Mutations in a minibinder against a SurA N-terminal domain-containing protein

The target is a SurA N-terminal domain-containing protein from an Acidobacteriota bacterium.

Target sequence: MSFARKLPGIALIALCTAASIGAEVIDRVMATVNRQAILLSDVNAARLFQLVPPAGGGDPIASTLDRLIERSLILEEVERYQPPEPAREEIDTRLAAIRQRFRAADAFPRALATVGLSEEQLRGFIRNDLRMATYINERFAETESGARETLVAEWVVSLRRRAEVIVLYLPG

Starting binder sequence: QLFYKSKEERFKIYLQAFADLGEEVKKSGSKKAKELLERLKENAKQNFSDDEVEEMEEIVERVLRR

A model of the two together, with the target as the first chain:
Amino acid sequence: MSFARKLPGIALIALCTAASIGAEVIDRVMATVNRQAILLSDVNAARLFQLVPPAGGGDPIASTLDRLIERSLILEEVERYQPPEPAREEIDTRLAAIRQRFRAADAFPRALATVGLSEEQLRGFIRNDLRMATYINERFAETESGARETLVAEWVVSLRRRAEVIVLYLPG
Amino acid sequence: QLFYKSKEERFKIYLQAFADLGEEVKKSGSKKAKELLERLKENAKQNFSDDEVEEMEEIVERVLRR
């Protein structure tokens, strides 16, 4: 019942996707980052394929959304910089690692179908992750490894301050 | 963003976002929801035509009148 007896919200979730009534889930704007929108389908796919760091003990939708916002901000810098394209083999290796989490022969294709994602879209995400990694490695090349994580976080804070970010997801 | 959405699909998604924020304002008078409506309107002007943004505003007005 999405477990909703006057419910509280501790419950499971996602009524329309669980119902056998064939209802379509209309996508939603979860946030905007400048001229880009992050949609509920983006969040769902990122969770299913573990495309961003896993959520801790908090709200996993909010945590995933925040990671996608940060990613969008970084990608705007990457697009201005235009790092070289990653090798196809690097994309293939990352995709294989993701695919291997789906043990049954048809599990990976079914997971893609469940969220309406194509393999090509997933390859595009991986391509951009590799371009981001190249950019960050170059930008912080002179930084010792112990300080890099802090400096990257401070840089992302500055990007967020300069951007127009609207968060429309409101659980808390 | 992982998914391509056509401009028509994005327009429908934005219309729903405006309707949802309007319902929140109607139900609770939320200052946050009113602020988000104004911010989302300015964002929508960057992505949609004046006529499309007017439809988004009309949806909100219709929700508030009910």
């Amino acid at each position: 019942m999405s477990f909703a007896r006057k419910l509280p919200g501790i419950a499971l979730i996602a009524l329309c996707t669980a119902a056998s009534i064939g209802a379509e889930v209309i996508d939603r704007v979860m946030a905007t980052v400048n001229r880009q929108a992050i949609l509920l389908s983006d969040v769902n796919a990122a969770r299913l394929f573990q495309l961003v760091p896993p959520a801790g003990g908090g709200d996993p939708i909010a945590s995933t959304l925040d990671r996608l916002i940060e990613r969008s901000l970084i990608l705007e810098e990457v697009e201005r910089y235009q790092p070289p394209e990653p090798a196809r083999e690097e994309i293939d290796t990352r995709l294989a690692a993701i695919r291997q989490r789906f043990r049954a022969a048809d599990a990976f294709p079914r997971a893609l179908a469940t969220v309406g994602l194509s393999e090509e879209q997933l390859r595009g995400f991986i391509r951009n992750d590799l371009r981001m990694a190249t950019y960050i490695n170059e930008r912080f090349a002179e930084t010792e490894s112990g300080a890099r994580e802090t400096l990257v976080a401070e840089w992302v804070v500055s990007l967020r301050r300069r951007a127009e970010v609207i968060v429309l997801y409101l659980p808390g | 963003q992982l998914f391509y959405k056509s401009k028509e699909e994005r327009f429908k998604i934005y219309l729903q976002a405006f309707a949802d924020l309007g319902e929140e304002v109607k139900k609770s008078g939320s200052k946050k929801a009113k602020e988000l409506l104004e911010r989302l309107k300015e964002n929508a002007k960057q992505n949609f035509s004046d006529d499309e943004v007017e439809e988004m505003e009309e949806i909100v007005e219709r929700v508030l009148r009910r």

All structures and binding effects described here are predicted by computer, not measured in a laboratory.

Q: The binder's Gln1, in its opening loop, only grazes the target around Ala37 and Asp42. What does Q1H do?

A: The mutation is predicted to be neutral, and the parent sequence stays. His1 finds no lasting contact, and glutamine probably had little to lose.

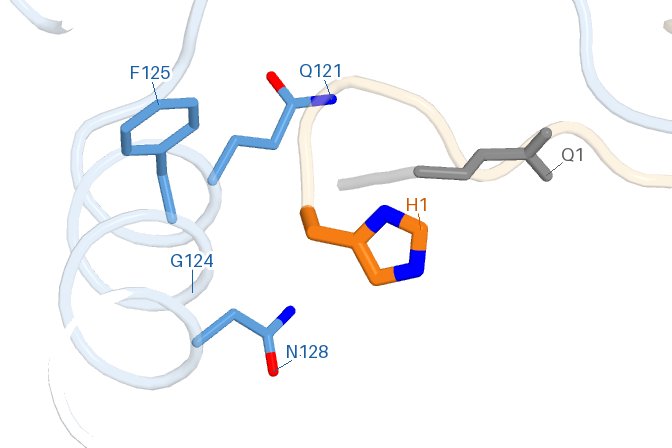
Q1H, with the old side chain in gray, the new in orange and target residues Gln121, Gly124, Phe125 and Asn128 in blue. Throughout, dashed lines are the polar contacts of just the one model drawn; the discussion ignores those that don't recur across predictions.

Q: Tyr14, in the binder's first helix, rests against the target's Val29. How does Y14I fare?

A: The modelled interaction gets much weaker, and the mutant is dropped. Ile14 still touches Val29, and the binder's Phe3 gains the target's Phe125. The contacts do not explain the loss, though a short, branched side chain may fill this space less well than tyrosine's ring.

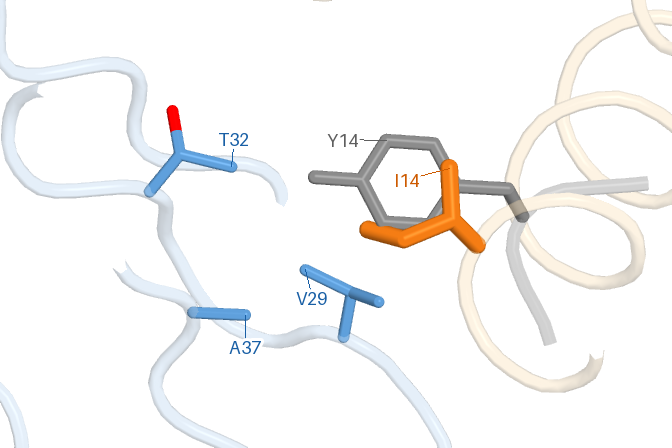
Y14I beside target residues Val29, Thr32 and Ala37.

Q: In the binder's second helix, Leu40 lies against the target's Leu168. What follows from L40Y?

A: It is predicted to be very harmful and is not kept. Tyr40 retains Leu168 and hydrogen-bonds to the target's Val29 backbone, but the binder moves. Its Lys32 gains contacts at the target's C-terminus, while its Arg39 and Asn43 lose hydrogen bonds to the target backbone at Val165 and Asn34. Tyrosine is probably too large for the original fit.

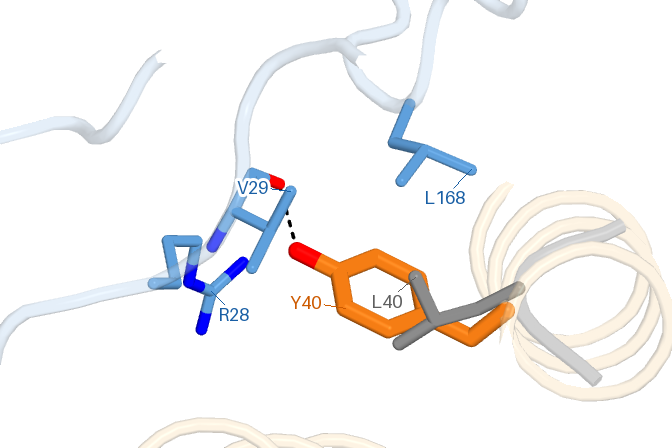
L40Y with target residues Arg28, Val29 and Leu168.

Q: The binder's Asp20, in the first helix, just brushes the target's Arg28, and its Leu36, in the second, contacts the target's Leu168 and Leu170. What about D20E+L36K?

A: The pair is predicted to be beneficial, and this mutant becomes the parent sequence. Glu20 forms a salt bridge with Arg28, plausibly thanks to its longer reach. Lys36 lies along the target's Ile166 and hydrogen-bonds to the Val167 backbone. The binder also resettles, its Gln1 making a backbone hydrogen bond with the target's Ala37. Neither mutation can be credited alone.

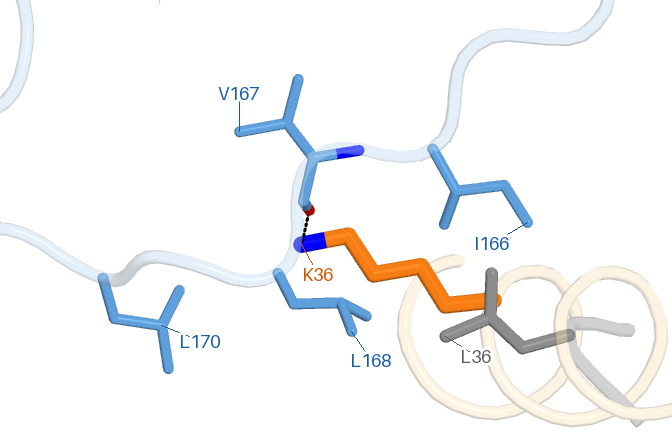
L36K with target residues Ile166, Val167, Leu168 and Leu170.

Q: Leu21, in the binder's first helix, hardly reaches the target's Leu168, while Lys36 holds the target's Ile166 and Val167. What is the effect of L21I+K36F?

A: This mutant is far less likely to bind, by the model, and is discarded. Ile21 remains marginal. Phe36 contacts Ile166 and Leu168 but cannot donate lysine's hydrogen bond, and the binder's Arg39 loses its bond to the target's Val165. Those losses may be responsible, although Ile21 could contribute.

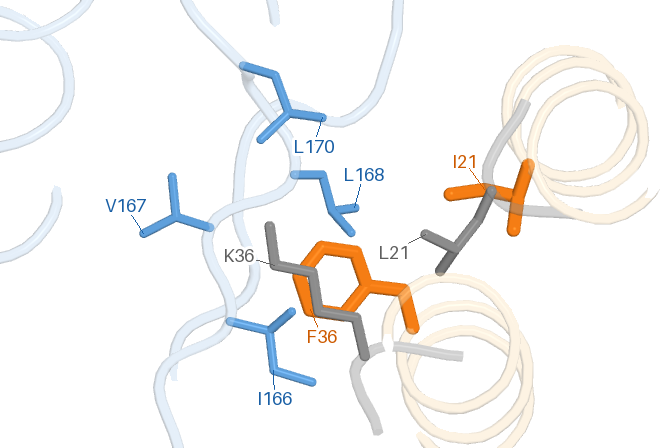
K36F and L21I, with target residues Ile166, Val167, Leu168 and Leu170.

Q: The binder's Tyr14 now touches both Val29 and Ala37 of the target. What happens with Y14M?

A: The prediction is strongly deleterious, so tyrosine stays. Met14 has no stable contact, the binder shifts, and its Gln1 and Leu2 lose backbone hydrogen bonds to the target's Ala37 and Asp42. As with isoleucine, a greasy side chain seems no substitute for the broad, rigid ring.

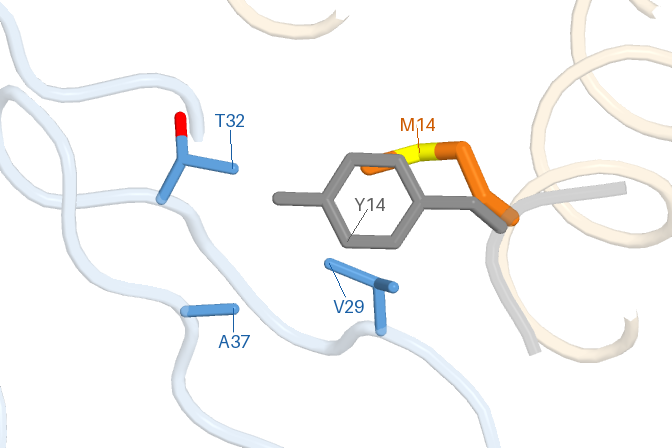
Y14M near target residues Val29, Thr32 and Ala37.

Q: The binder's Glu20 pairs with the target's Arg28. How does E20N compare?

A: The modelled interaction gets weaker, and Glu20 is retained. Asn20, shorter and uncharged, makes no lasting contact, and the binder changes position. This suggests that the salt bridge matters.

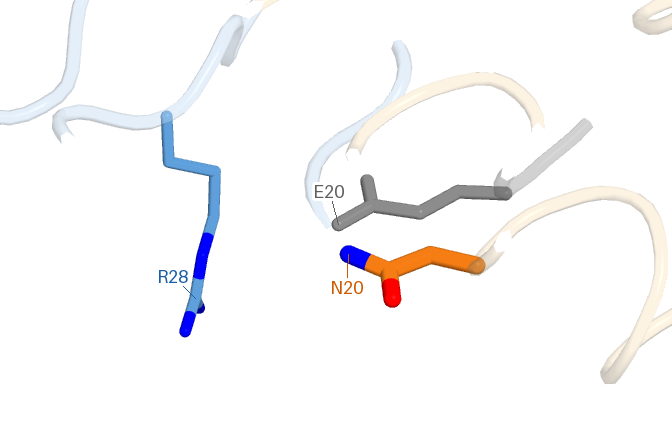
E20N and the target's Arg28.

Q: In the binder's first helix, Leu15 has no regular contact with the target, and Glu20 bridges to the target's Arg28. What does L15E+E20R do?

A: It is predicted to be harmful, leaving the parent sequence unchanged. Glu15 makes no regular contact either, while Arg20 lies against Arg28, putting two positive charges together. Trading attraction for repulsion is a likely cause, though a role for Glu15 cannot be excluded.

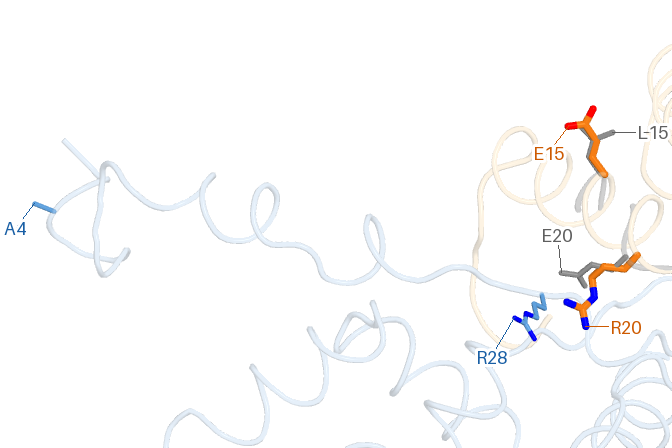
E20R and L15E, with target residues Ala4 and Arg28.

Q: Ala19, also in the binder's first helix, makes no consistent contact with the target. What comes of A19L?

A: By the model, the mutant is much less likely to bind, and it is set aside. Leu19 gains no consistent contact, yet the binder shifts. The contacts leave this result unexplained.

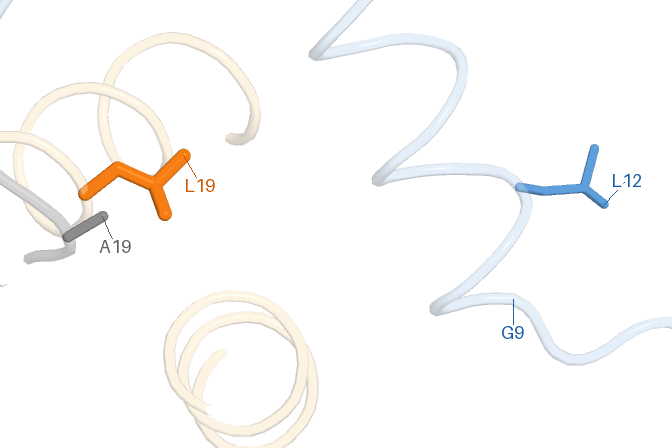
A19L with target residues Gly9 and Leu12.

Q: Glu58, in the binder's third helix, has no settled partner on the target. What does the charge reversal E58K bring?

A: It is predicted to be harmless, and the parent sequence stands. Lys58 has no partner either, so charge here probably matters little.

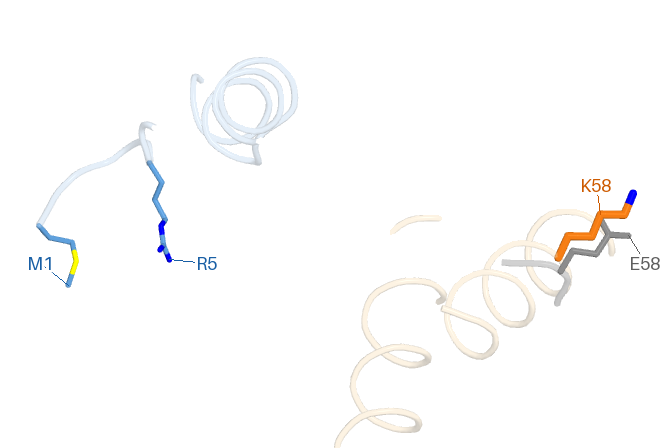
E58K with target residues Met1 and Arg5.

Q: Asn43, in the binder's second helix, touches the target's Thr32 and hydrogen-bonds to the Asn34 backbone. How does N43H fare?

A: The modelled interaction gets stronger, and N43H joins the parent sequence. His43 keeps both contacts and also lies against the target's Arg35, while the binder's Lys36 gains the target's Leu168. The ring seems to offer more packing surface while preserving the hydrogen bond.

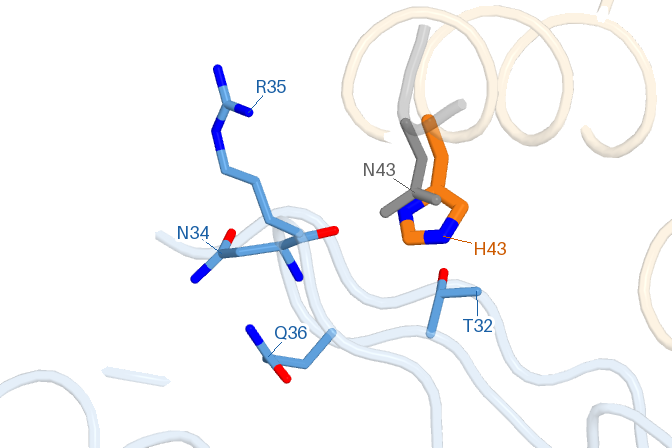
N43H with target residues Thr32, Asn34, Arg35 and Gln36.

Q: The binder's Tyr14 covers the target's Val29 and Ala37, and Ala17, a helical turn along, also meets Val29. What about Y14H+A17L?

A: Together they are predicted to be highly deleterious, and neither is kept. His14 touches the target's Thr32 instead, and Leu17 contacts Val29 and Leu168. The binder shifts, gaining polar contacts through its Lys5 and Arg10 but losing the backbone hydrogen bonds of its Gln1 and Leu2. Losing tyrosine again is a plausible cause, but leucine's bulk may share the blame.

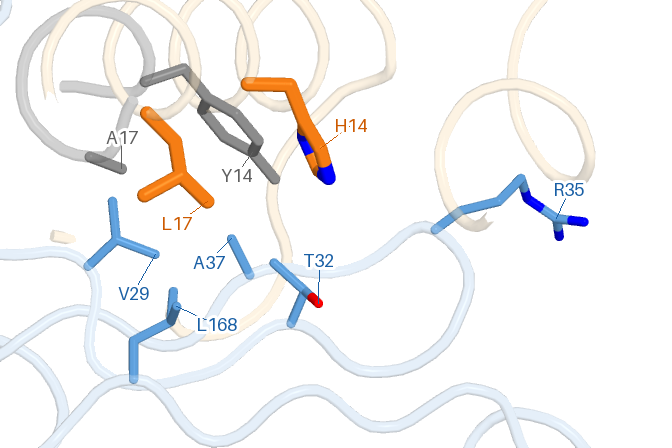
Y14H and A17L, with target residues Val29, Thr32, Arg35, Ala37 and Leu168.

Q: Gln16, in the binder's first helix, only skims the target's Cys16. What does Q16N do?

A: The modelled interaction stays about the same, as does the choice of parent sequence. Asn16 skims the target's Arg28 instead, and the binder's Leu2 loses the target's Leu68. Neither amide appears to contribute much.

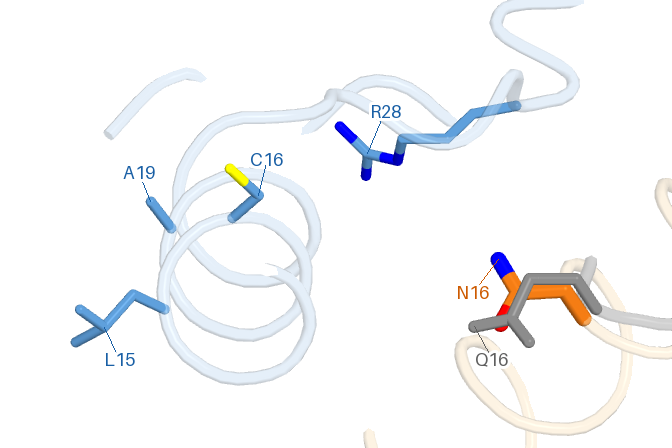
Q16N with target residues Leu15, Cys16, Ala19 and Arg28.

Q: The binder's Gln46, in the second helix, leans on the target's Arg35, and its Glu55, in the third, forms a salt bridge with the target's Arg5. What follows from Q46Y+E55D?

A: The combination is predicted to be neutral and is not carried forward. Tyr46 still leans on Arg35, but the shorter Asp55 loses the salt bridge, and the binder's Gln1 and Leu2 lose some packing. That bridge may be dispensable, unless the two mutations offset each other.

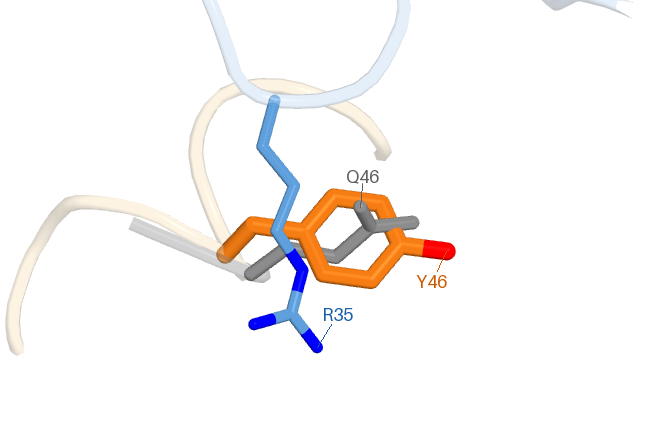
Q46Y beside the target's Arg35.

Q: The binder's Ala17 sits against the target's Val29. What is the effect of A17S?

A: It is predicted to be helpful and enters the parent sequence. Ser17 keeps that packing and adds a hydrogen bond to the Val29 backbone, though the binder's Leu40 loses the target's Ile166. A small hydroxyl probably satisfies the backbone of this target loop without crowding it.

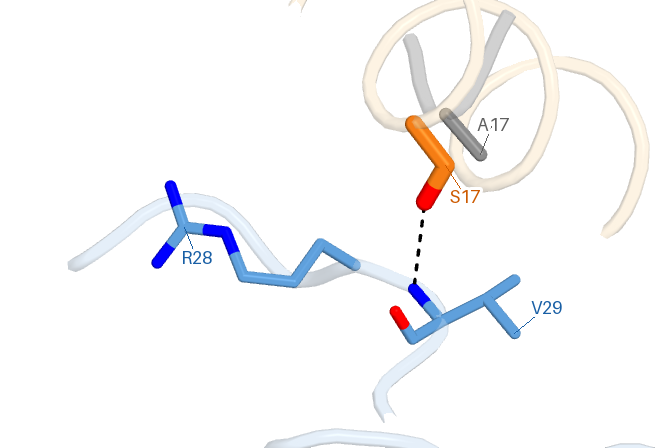
A17S with target residues Arg28 and Val29.

Q: Lys5, in the binder's opening loop, lies against the target's Leu39. How does K5M compare?

A: The modelled interaction becomes far weaker, so lysine stays. Met5 still touches Leu39, but the binder's Phe3 loses the target's Ala45 and its Lys36 loses the target's Ile166. The local contacts do not explain so large a drop, though lysine's charge may suit the nearby Asp27 of the target.

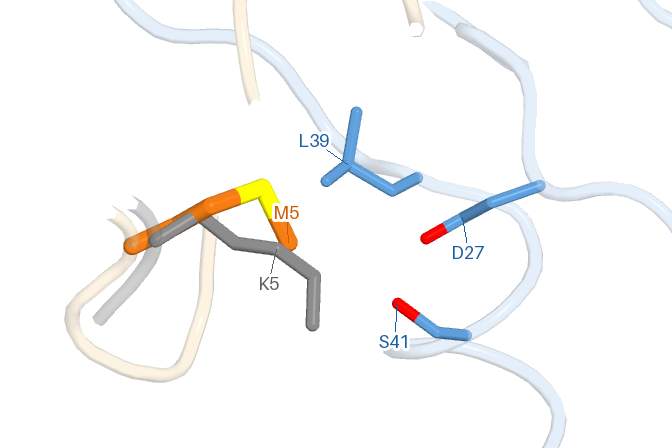
K5M with target residues Asp27, Leu39 and Ser41.

The best design overall carries A17S+D20E+L36K+N43H and is predicted to bind much better than the starting binder, with a confidently modelled interface.

Final binder sequence: QLFYKSKEERFKIYLQSFAELGEEVKKSGSKKAKEKLERLKEHAKQNFSDDEVEEMEEIVERVLRR

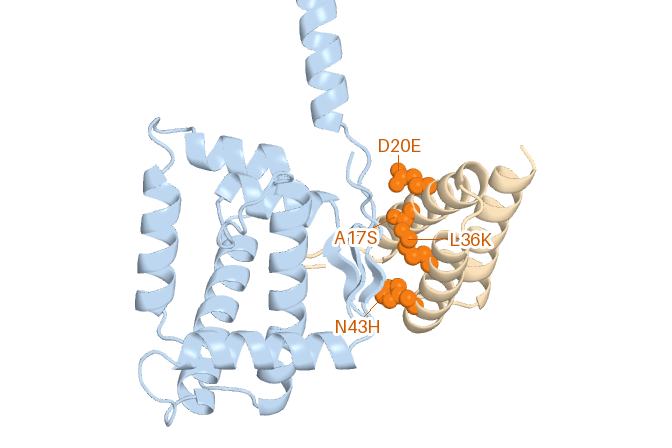
The final complex, with the target in pale blue, the binder in pale orange and side chains that differ from the start as orange spheres.

Q: What does this target want from a binder?

A: In the binder's first helix, the predictions favor tyrosine at 14 over the target's Val29 and Ala37, a small hydrogen-bonding serine at 17 against the Val29 backbone, and a long acidic side chain at 20 for the target's Arg28. In the second helix, they favor leucine at 40 on the target's Leu168 and histidine at 43 against the target's Thr32, Asn34 and Arg35. Lysine at 36, on the target's Ile166, belongs to the favored design but was never tested alone.

In the opening loop, the predictions favor lysine at 5 beside the target's Leu39. The binder's Leu2 and Phe3 supply hydrophobic packing around the target's Phe125, and its Arg39 bonds to the target's Glu164 and Val165, though none of these binder residues was varied.

The predictions argue against replacing the binder's Tyr14, removing the negative charge at 20, placing methionine at 5, or adding bulk at 19 or 40. New contacts are not enough in themselves, since some mutants that gained them lost backbone hydrogen bonds elsewhere and were predicted to bind far more weakly.